# Reading the interface between a minibinder and an EthD family reductase

The starting design is a 70-residue helical minibinder that rests its first and third helices against a bacterial EthD family reductase. All structures and binding outcomes here come from computation, and none has been measured.

Target: MFKAFVFLKRKDGMSVEEFRSYYETTHALLGKRMLPNLKKYVRHYLNPVGDDGVDDMPYDVITELWFDDRADFDVGMAHISDPDNARIIGEDEENLFDRSAIRFVTVEDAETELDKGYTSQI

Starting design: SRELLRAIYRRLIAVAASADVDATLALLREVERLMRDVDESDDDVYGSLYYARIYLSDLYREAREAERRQ

The predicted pose of the binder on its target:
Amino acid sequence: MFKAFVFLKRKDGMSVEEFRSYYETTHALLGKRMLPNLKKYVRHYLNPVGDDGVDDMPYDVITELWFDDRADFDVGMAHISDPDNARIIGEDEENLFDRSAIRFVTVEDAETELDKGYTSQI
Amino acid sequence: SRELLRAIYRRLIAVAASADVDATLALLREVERLMRDVDESDDDVYGSLYYARIYLSDLYREAREAERRQ
């Protein structure tokens, strides 16, 4: 499974409610059409834990994308890099995102095994 | 121009297939240079260069890592 994440901030002057509505009804459908071989497509709308810094959160949403492997990710990236497709996506991004804030990443997982009934010798 | 964007795209596809580190970096630097002269509000040109830059950056990282593993 190959994972990518996009970190996104709503454009200035847009409420959180307007942003979520536009993303779910318009931009998410465009993303689904433009990324072939997509196996998972989830928007994680962020809720700060605690009350410090809520007004200056750098992102409003983390969008999670899954592909079966790197090759399927490459097909998706090549498709959205086509100038005709990039133009369509970019025009829609102007309607909801601060495009200067967009961060697109892939990940390498490092996992800690959790103790399940480990018995220490004392 | 659209012809320039198409030429960049064809080179992008070629470096994606070849994983040539030097060619990928050269194209990435060319796209970055072009983007310095383009207004973010020009959706036709900026959008195309933006996604080309993002993908080339990822391709460069992958090609460099593959070279180090050899």

Binder helix 1 covers the target's surface from Ala78 to Asp84. Helix 3 runs from a charged patch around the target's Glu94 and Arg99, across its nonpolar Ile80, Ala86 and Ile89, to its Arg70 and Asp74.

Each design is made from, and compared with, the best so far, called the working design. Mutations are always in the binder, and the partners they contact are always target residues.

## Helix 1 and the face of helix 3

The first design changes Tyr9 to Val and Ser48 to Phe. Tyr9, in helix 1, hydrogen-bonds to the target's Ala78 backbone and lies over Ser81, Asp82 and Pro83. Ser48 meets that same proline from helix 3. The prediction gives a large advantage to the working design. The variant has no reliable placement, so contacts cannot explain the loss.

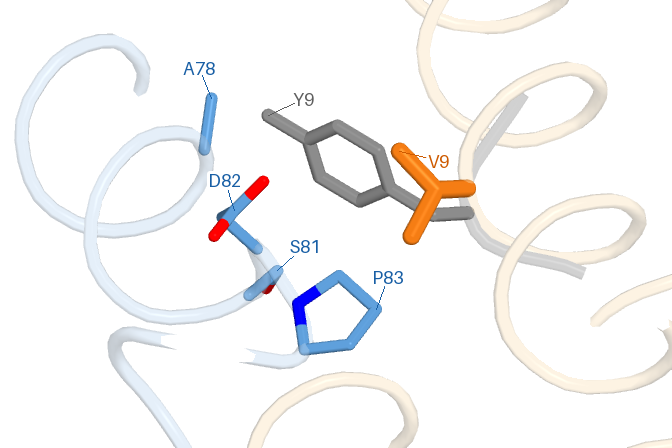
Tyr9 to Val beside target Ala78 and Ser81 to Pro83, with the old side chain gray, the new one orange and target residues blue. In every panel, a dashed line is a polar contact in that particular model; only those that persist from model to model count as bonds in the text.

Next come Asp43 to Thr, Tyr51 to Phe, Tyr55 to His and Glu65 to Arg, all on helix 3. Asp43 pairs with the target's Arg99, Tyr51 covers the nonpolar patch and bonds to Glu93, Tyr55 bonds to Asp74, and Glu65 sits near Glu108. These mutations likely make a much looser binder. Arg65 gains a salt bridge to Glu108, but the Arg99 pairing and the hydrogen bonds of both tyrosines disappear. Any of those losses could contribute.

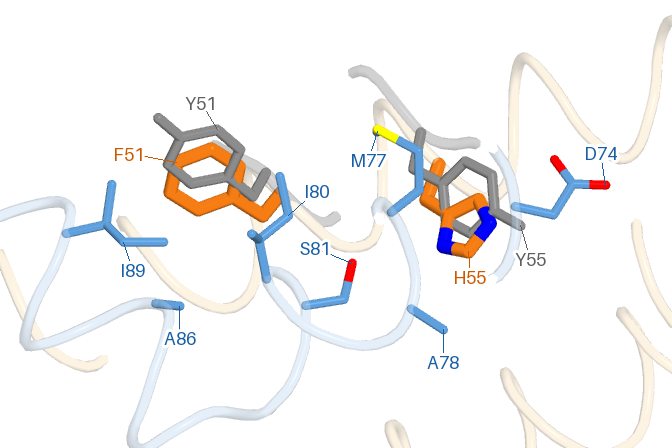
Tyr51 to Phe and Tyr55 to His near target Asp74, Met77, Ile80 and Ile89.

Leu12 to Ala and Tyr46 to Asp replace a leucine that grazes the target's Ser81 and a ring that leans on Arg99. The pair is predicted to strongly disfavor binding. An aspartate could in principle pair with that arginine, but no dependable complex emerges to show what happens.

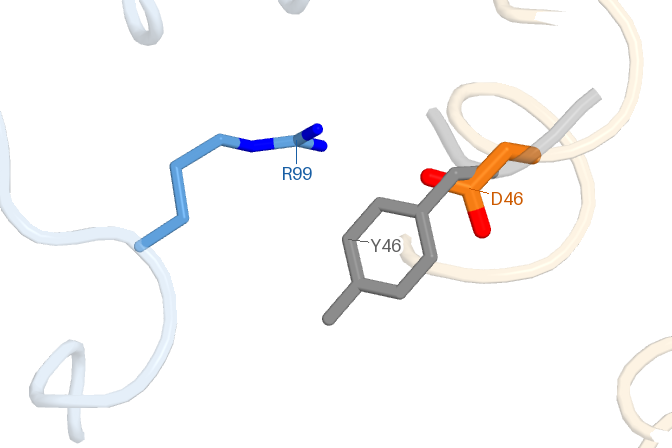
Tyr46 to Asp beside target Arg99.

Another design changes Tyr50 to Leu and Tyr55 to Leu. Tyr50 rests on the target's Ile102, while Tyr55 covers Met77 and Ala78 as it bonds to Asp74. The variant shows a loss of computed affinity. Leu50 finds no lasting partner, and Leu55 keeps the packing but cannot hydrogen-bond through its side chain. Nonpolar bulk may not replace a tyrosine's reach and hydroxyl.

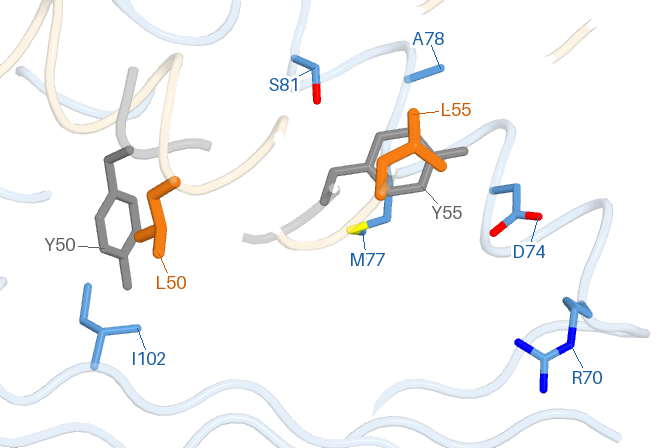
Tyr55 to Leu and Tyr50 to Leu with target Asp74, Met77, Ala78 and Ile102.

## Along the target from Pro83 to Arg99

Gly47 to Tyr and Ser48 to Ala alter neighbors in helix 3. Gly47 only brushes the target's Ala86 and Arg99, and Ser48 touches Pro83. Predicted binding is enhanced, and this becomes the working design.

Tyr47 stretches across Ala86, Arg87, Gly90, Glu91, Glu94 and Arg99 and hydrogen-bonds to Glu94, while Ala48 stays on Pro83. The ring plausibly fills space that glycine left empty. Alanine also suits a helix better than serine does, so either mutation may contribute.

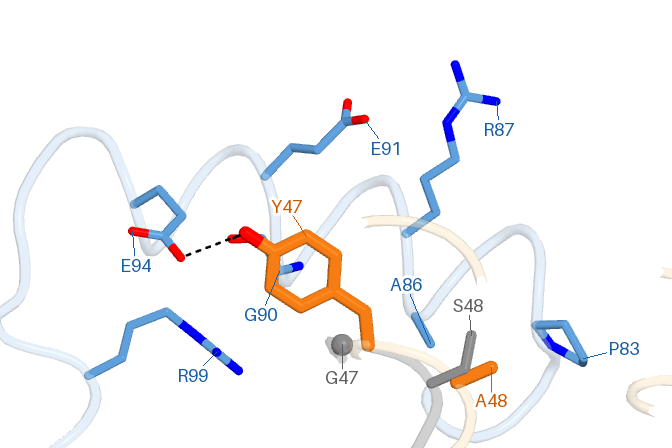
Gly47 to Tyr and Ser48 to Ala with target Pro83, Ala86, Gly90, Glu94 and Arg99.

The next design combines Arg2 to His, Arg6 to Ala, Tyr9 to Asn and Asp44 to Glu. Arg2, Arg6 and Asp44 form salt bridges with the target's Asp84, Asp82 and Arg87, respectively, and Tyr9 bonds to Ala78. As modelled, this binder is far inferior to the working design. Those salt bridges vanish, and Asn9 reaches only Pro83, suggesting that helix 1 loses much of its hold.

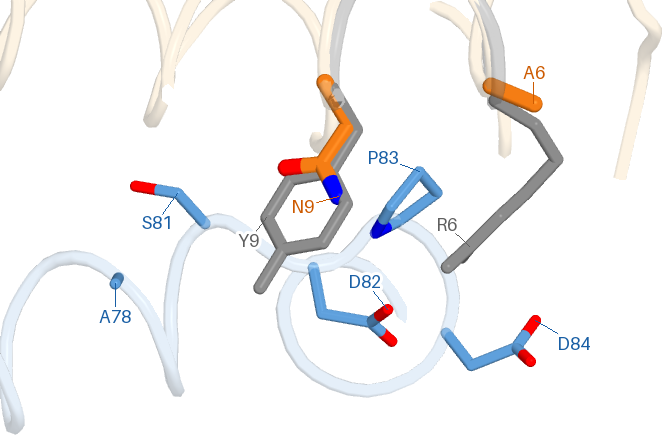
Tyr9 to Asn and Arg6 to Ala near target Ala78 and Ser81 to Asp84.

Tyr50 to Trp and Tyr51 to His exchange one ring for another at each site. Tyr50 now leans on the target's Arg99, and Tyr51 covers Ile80, Ala86 and Ile89 while bonding to Glu93. The predicted result is a tie, so the working design stays. Trp50 touches Ile102, and His51 keeps Ala86 and Ile89. The Glu93 bond may be dispensable, unless the tryptophan compensates for it.

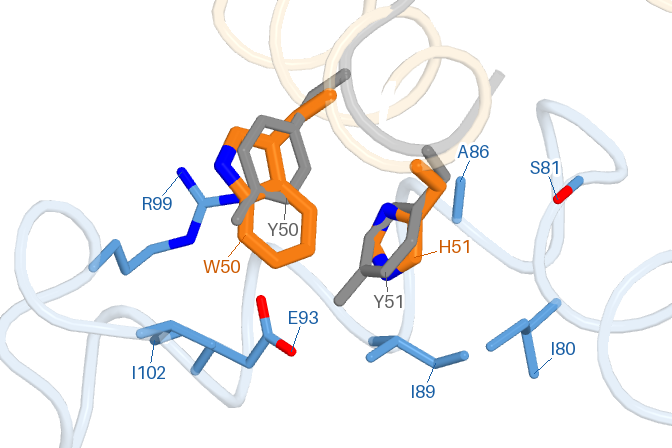
Tyr51 to His and Tyr50 to Trp with target Ile80, Ala86, Ile89, Glu93 and Ile102.

Now Tyr9 to Phe, Asp43 to Ile, Tyr47 to Ser and Tyr55 to His arrive together. The tyrosines bond to the target's Ala78, Glu94 and Asp74, respectively, and Asp43 lies near the like-charged Glu91. The expected result is a much looser binder. Ile43 gains packing, but all those hydrogen bonds go, and Ser47 touches only Ala86. The added packing apparently cannot offset the combined losses.

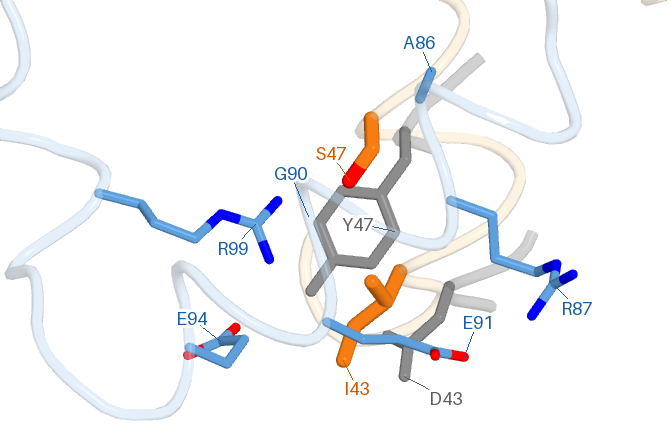
Tyr47 to Ser and Asp43 to Ile with target Ala86, Gly90, Glu91 and Glu94.

The following design carries Arg6 to Asp, Asp44 to Asn, Ala48 to Leu and Ile54 to Leu. Arg6 and Asp44 pair with the target's Asp82 and Arg87, Ala48 meets Pro83, and Ile54 skims Met77 and Phe104. The set is computed to strongly disfavor binding. Both salt bridges are lost, while Leu48 still touches Pro83. Placing an acid near the target's Asp82 and Asp84 probably adds to the cost.

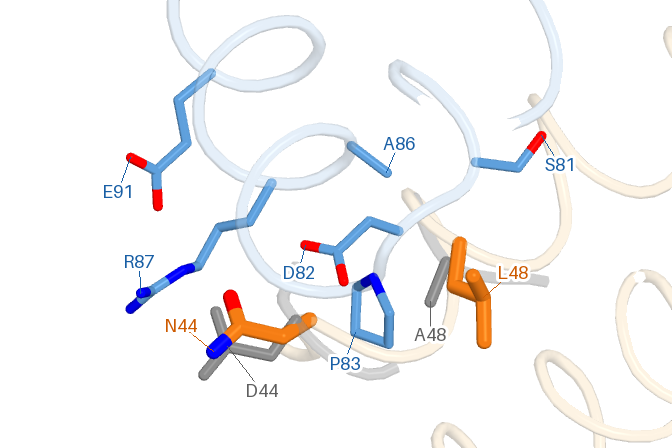
Ala48 to Leu and Asp44 to Asn near target Pro83, Ala86 and Arg87.

## Around the target's Ala78

Tyr9 to Ser and Tyr46 to Arg remove the ring covering the target's Ser81 to Pro83 and another that now just grazes Arg99. The variant shows a large loss of predicted affinity. Arg46 pairs with Glu94 but also approaches the positive Arg99, and Ser9 scarcely reaches Pro83. Serine seems too short to stand in for the ring, despite its hydroxyl.

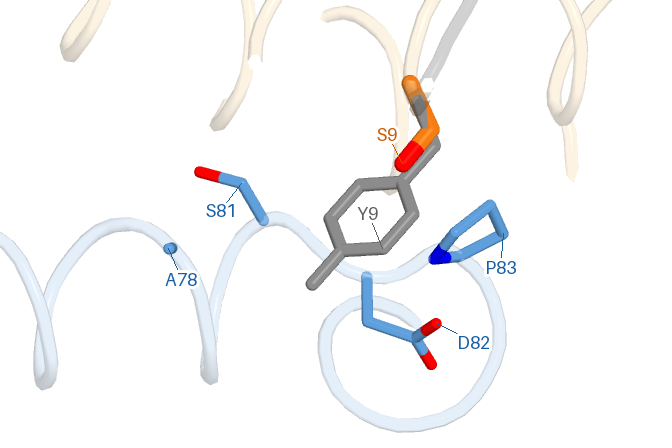
Tyr9 to Ser beside target Ala78, Ser81, Asp82 and Pro83.

Arg6 to Ala and Tyr55 to Thr replace the partners of the target's Asp82 and Asp74. Modelled binding is reduced. Ala6 makes no stable contact, while Thr55 hydrogen-bonds to Ser81 and the Met77 backbone. These new bonds apparently do not repay the loss of the salt bridge and the tyrosine's contacts.

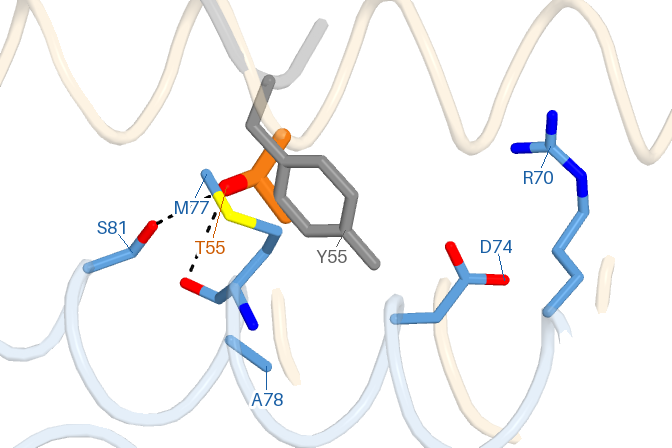
Tyr55 to Thr with target Asp74, Met77, Ala78 and Ser81.

Within helix 1, Arg2 to Leu and Tyr9 to Glu change the residue paired with the target's Asp84 and the ring lying over Asp82. The resulting binder is predicted to be far inferior. Its placement is too uncertain to read contacts from, though making this helix more negative beside an acidic surface is a plausible problem.

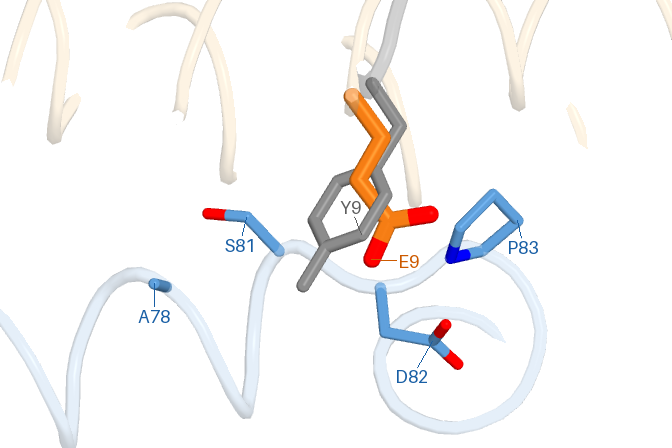
Tyr9 to Glu beside target Ala78, Ser81, Asp82 and Pro83.

## The aromatic row of helix 3

Tyr47 to Met and Tyr55 to Arg put flexible chains in place of the rings bonded to the target's Glu94 and Asp74. The computed advantage goes to the working design by a wide margin. No trustworthy bound structure results, leaving the cause open.

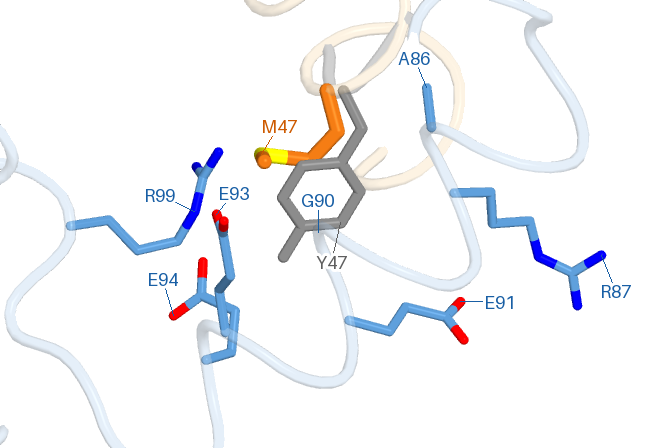
Tyr47 to Met, laid onto the working design's pose, near target Ala86, Gly90, Glu94 and Arg99.

Another design makes Tyr9 to Phe, Tyr50 to Leu, Tyr51 to Ala and Tyr55 to Phe. In that order, the old rings contact the target's Ala78, Arg99, nonpolar patch and Asp74. This is expected to make a far looser binder. Without a reliable model of the complex, the missing hydroxyls and the lost bulk at position 51 are only candidate explanations.

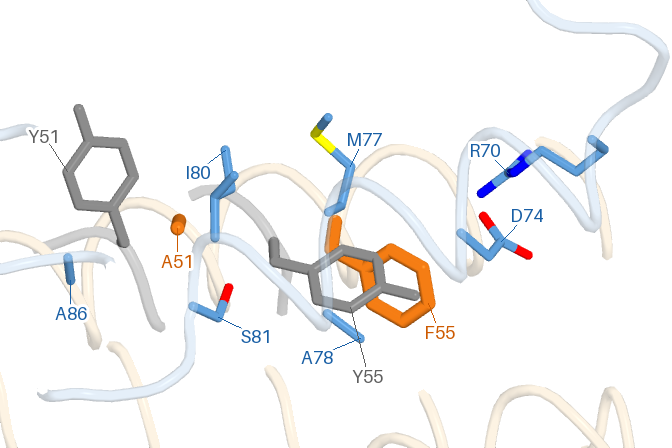
Tyr55 to Phe and Tyr51 to Ala with target Asp74, Met77, Ile80 and Ala86.

Next are Tyr47 to Ser, Tyr51 to Phe, Tyr55 to His and Glu65 to Arg. The tyrosines bond to the target's Glu94, Glu93 and Asp74, while Glu65 has no consistent partner. The combination is predicted to disfavor binding. Ser47 bonds to Arg99, His55 bonds to Ser81, and Arg65 approaches the like-charged Arg70. Phe51 preserves the nonpolar packing, so the other changes seem the likelier costs.

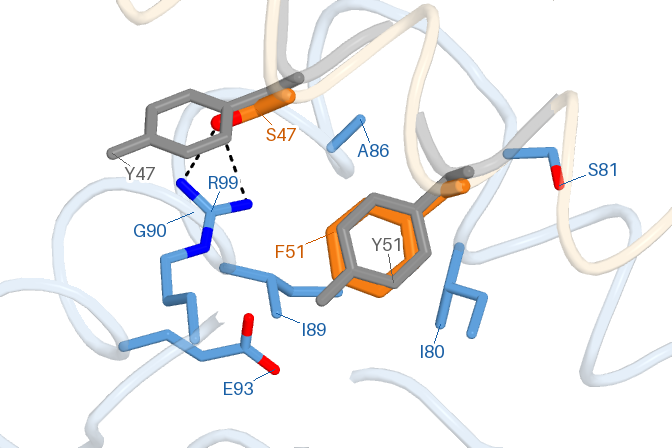
Tyr51 to Phe and Tyr47 to Ser with target Ile80, Ala86, Ile89 and Arg99.

Tyr9 to His, Asp43 to Thr, Tyr51 to Phe and Glu65 to Arg follow. Tyr9 bonds to the target's Ala78, Asp43 sits near Glu91, Tyr51 bonds to Glu93 from the nonpolar patch, and Glu65 is unpaired. This binder shows a gain in predicted affinity and becomes the working design.

His9 keeps the old ring's contacts and adds hydrogen bonds to Ser81 and the Asp82 backbone. Thr43 removes a negative charge from an acidic neighborhood and touches Glu94, Phe51 holds the nonpolar patch, and Arg65 pairs with Glu108. No single mutation can take the credit. Those at 43, 51 and 65 also appear in the second design, which has His55 and lacks His9 and Tyr47, so a losing combination need not rule out its members.

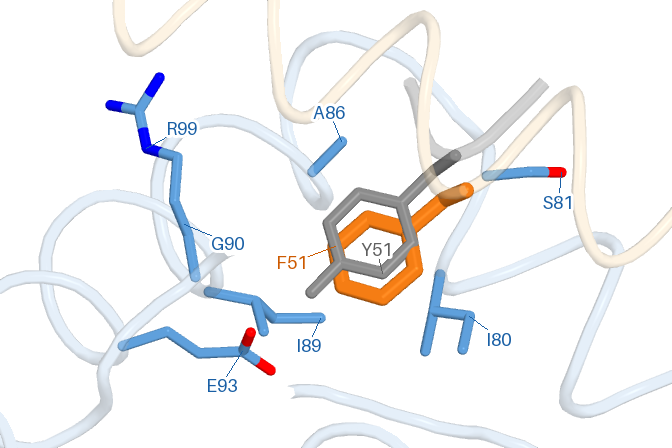
Tyr51 to Phe with target Ile80, Ser81, Ala86, Ile89 and Glu93.

## Near the target's Asp74 and Arg70

Asp44 to Glu and Tyr55 to His change an acid resting on the target's Arg87 and the ring bonded to Asp74. Computed binding is reduced. Glu44 still meets Arg87, and His55 retains the packing without the hydrogen bond. That bond is a reasonable suspect, although the longer acid may also matter.

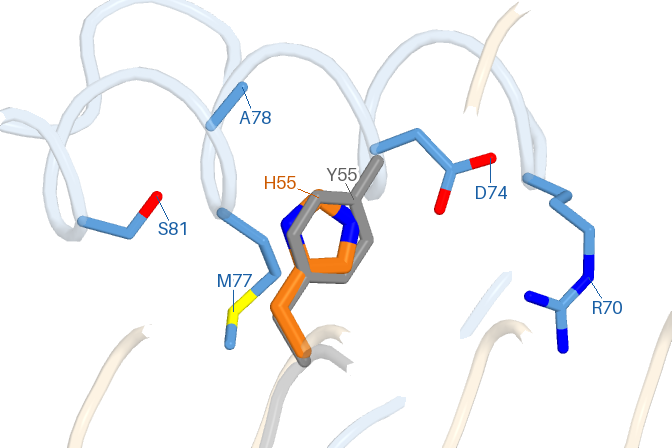
Tyr55 to His with target Arg70, Asp74, Met77 and Ala78.

A further design combines His9 to Arg, Tyr55 to Gly, Asp58 to His and Arg61 to Gln. His9 bonds to the target's Ala78, Ser81 and Asp82, Tyr55 to Asp74, and Arg61 to Thr106, while Asp58 pairs with Arg70. The prediction makes this binder far inferior. Of those interactions, only the Ala78 bond survives. His58 finds new packing on the target's Phe2, Arg70 and Phe73, but Gly55 hardly reaches Met77, and the losses presumably dominate.

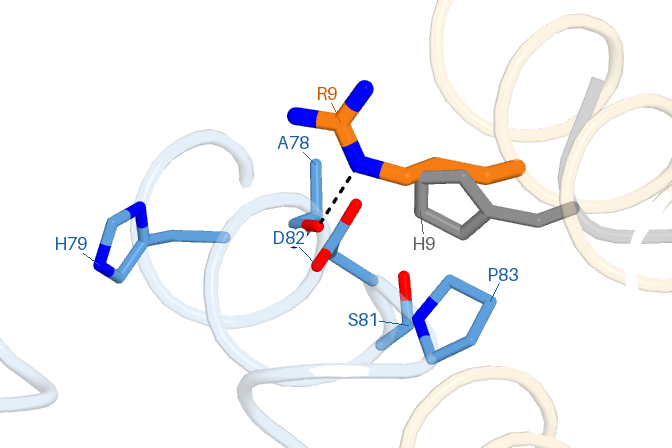
His9 to Arg beside target Ala78, His79 and Ser81 to Pro83.

## The whole interface

The best design carries Tyr9 to His, Asp43 to Thr, Gly47 to Tyr, Ser48 to Ala, Tyr51 to Phe and Glu65 to Arg. It is predicted to bind far better than the start, and its interface is modelled with confidence.

Final design: SRELLRAIHRRLIAVAASADVDATLALLREVERLMRDVDESDTDVYYALYFARIYLSDLYREARRAERRQ

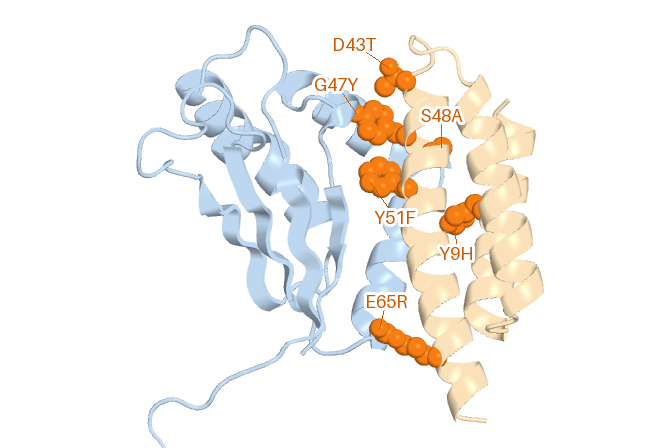
The final complex, with the target pale blue, the binder pale orange and side chains that differ from the start as orange spheres.

Because every design changes several residues, preferences at single positions are inferences. On binder helix 3, the predictions favor a row of rings: Tyr47 lying over the target's Gly90 and bonding to Glu94, an aromatic residue at 51 on the nonpolar patch, and Tyr55 covering Met77 and Ala78 while bonding to Asp74. Position 51 seems not to need a hydroxyl, whereas every design replacing Tyr55 is predicted to be weaker. On helix 1, they favor a hydrogen-bonding ring at 9, histidine or tyrosine. Across the target's Pro83, they favor a small residue at binder position 48.

Around this core, the predictions favor a neutral threonine at 43 and complementary charges: binder Arg6 by the target's Asp82 and Asp84, Asp44 by its Arg87, Asp58 and Glu62 by its Arg70, and Arg65 by its Glu108. They argue against acids at binder positions 6 and 9, bulky residues at 48, and trading the rings at 9, 47 or 55 for short or flexible side chains.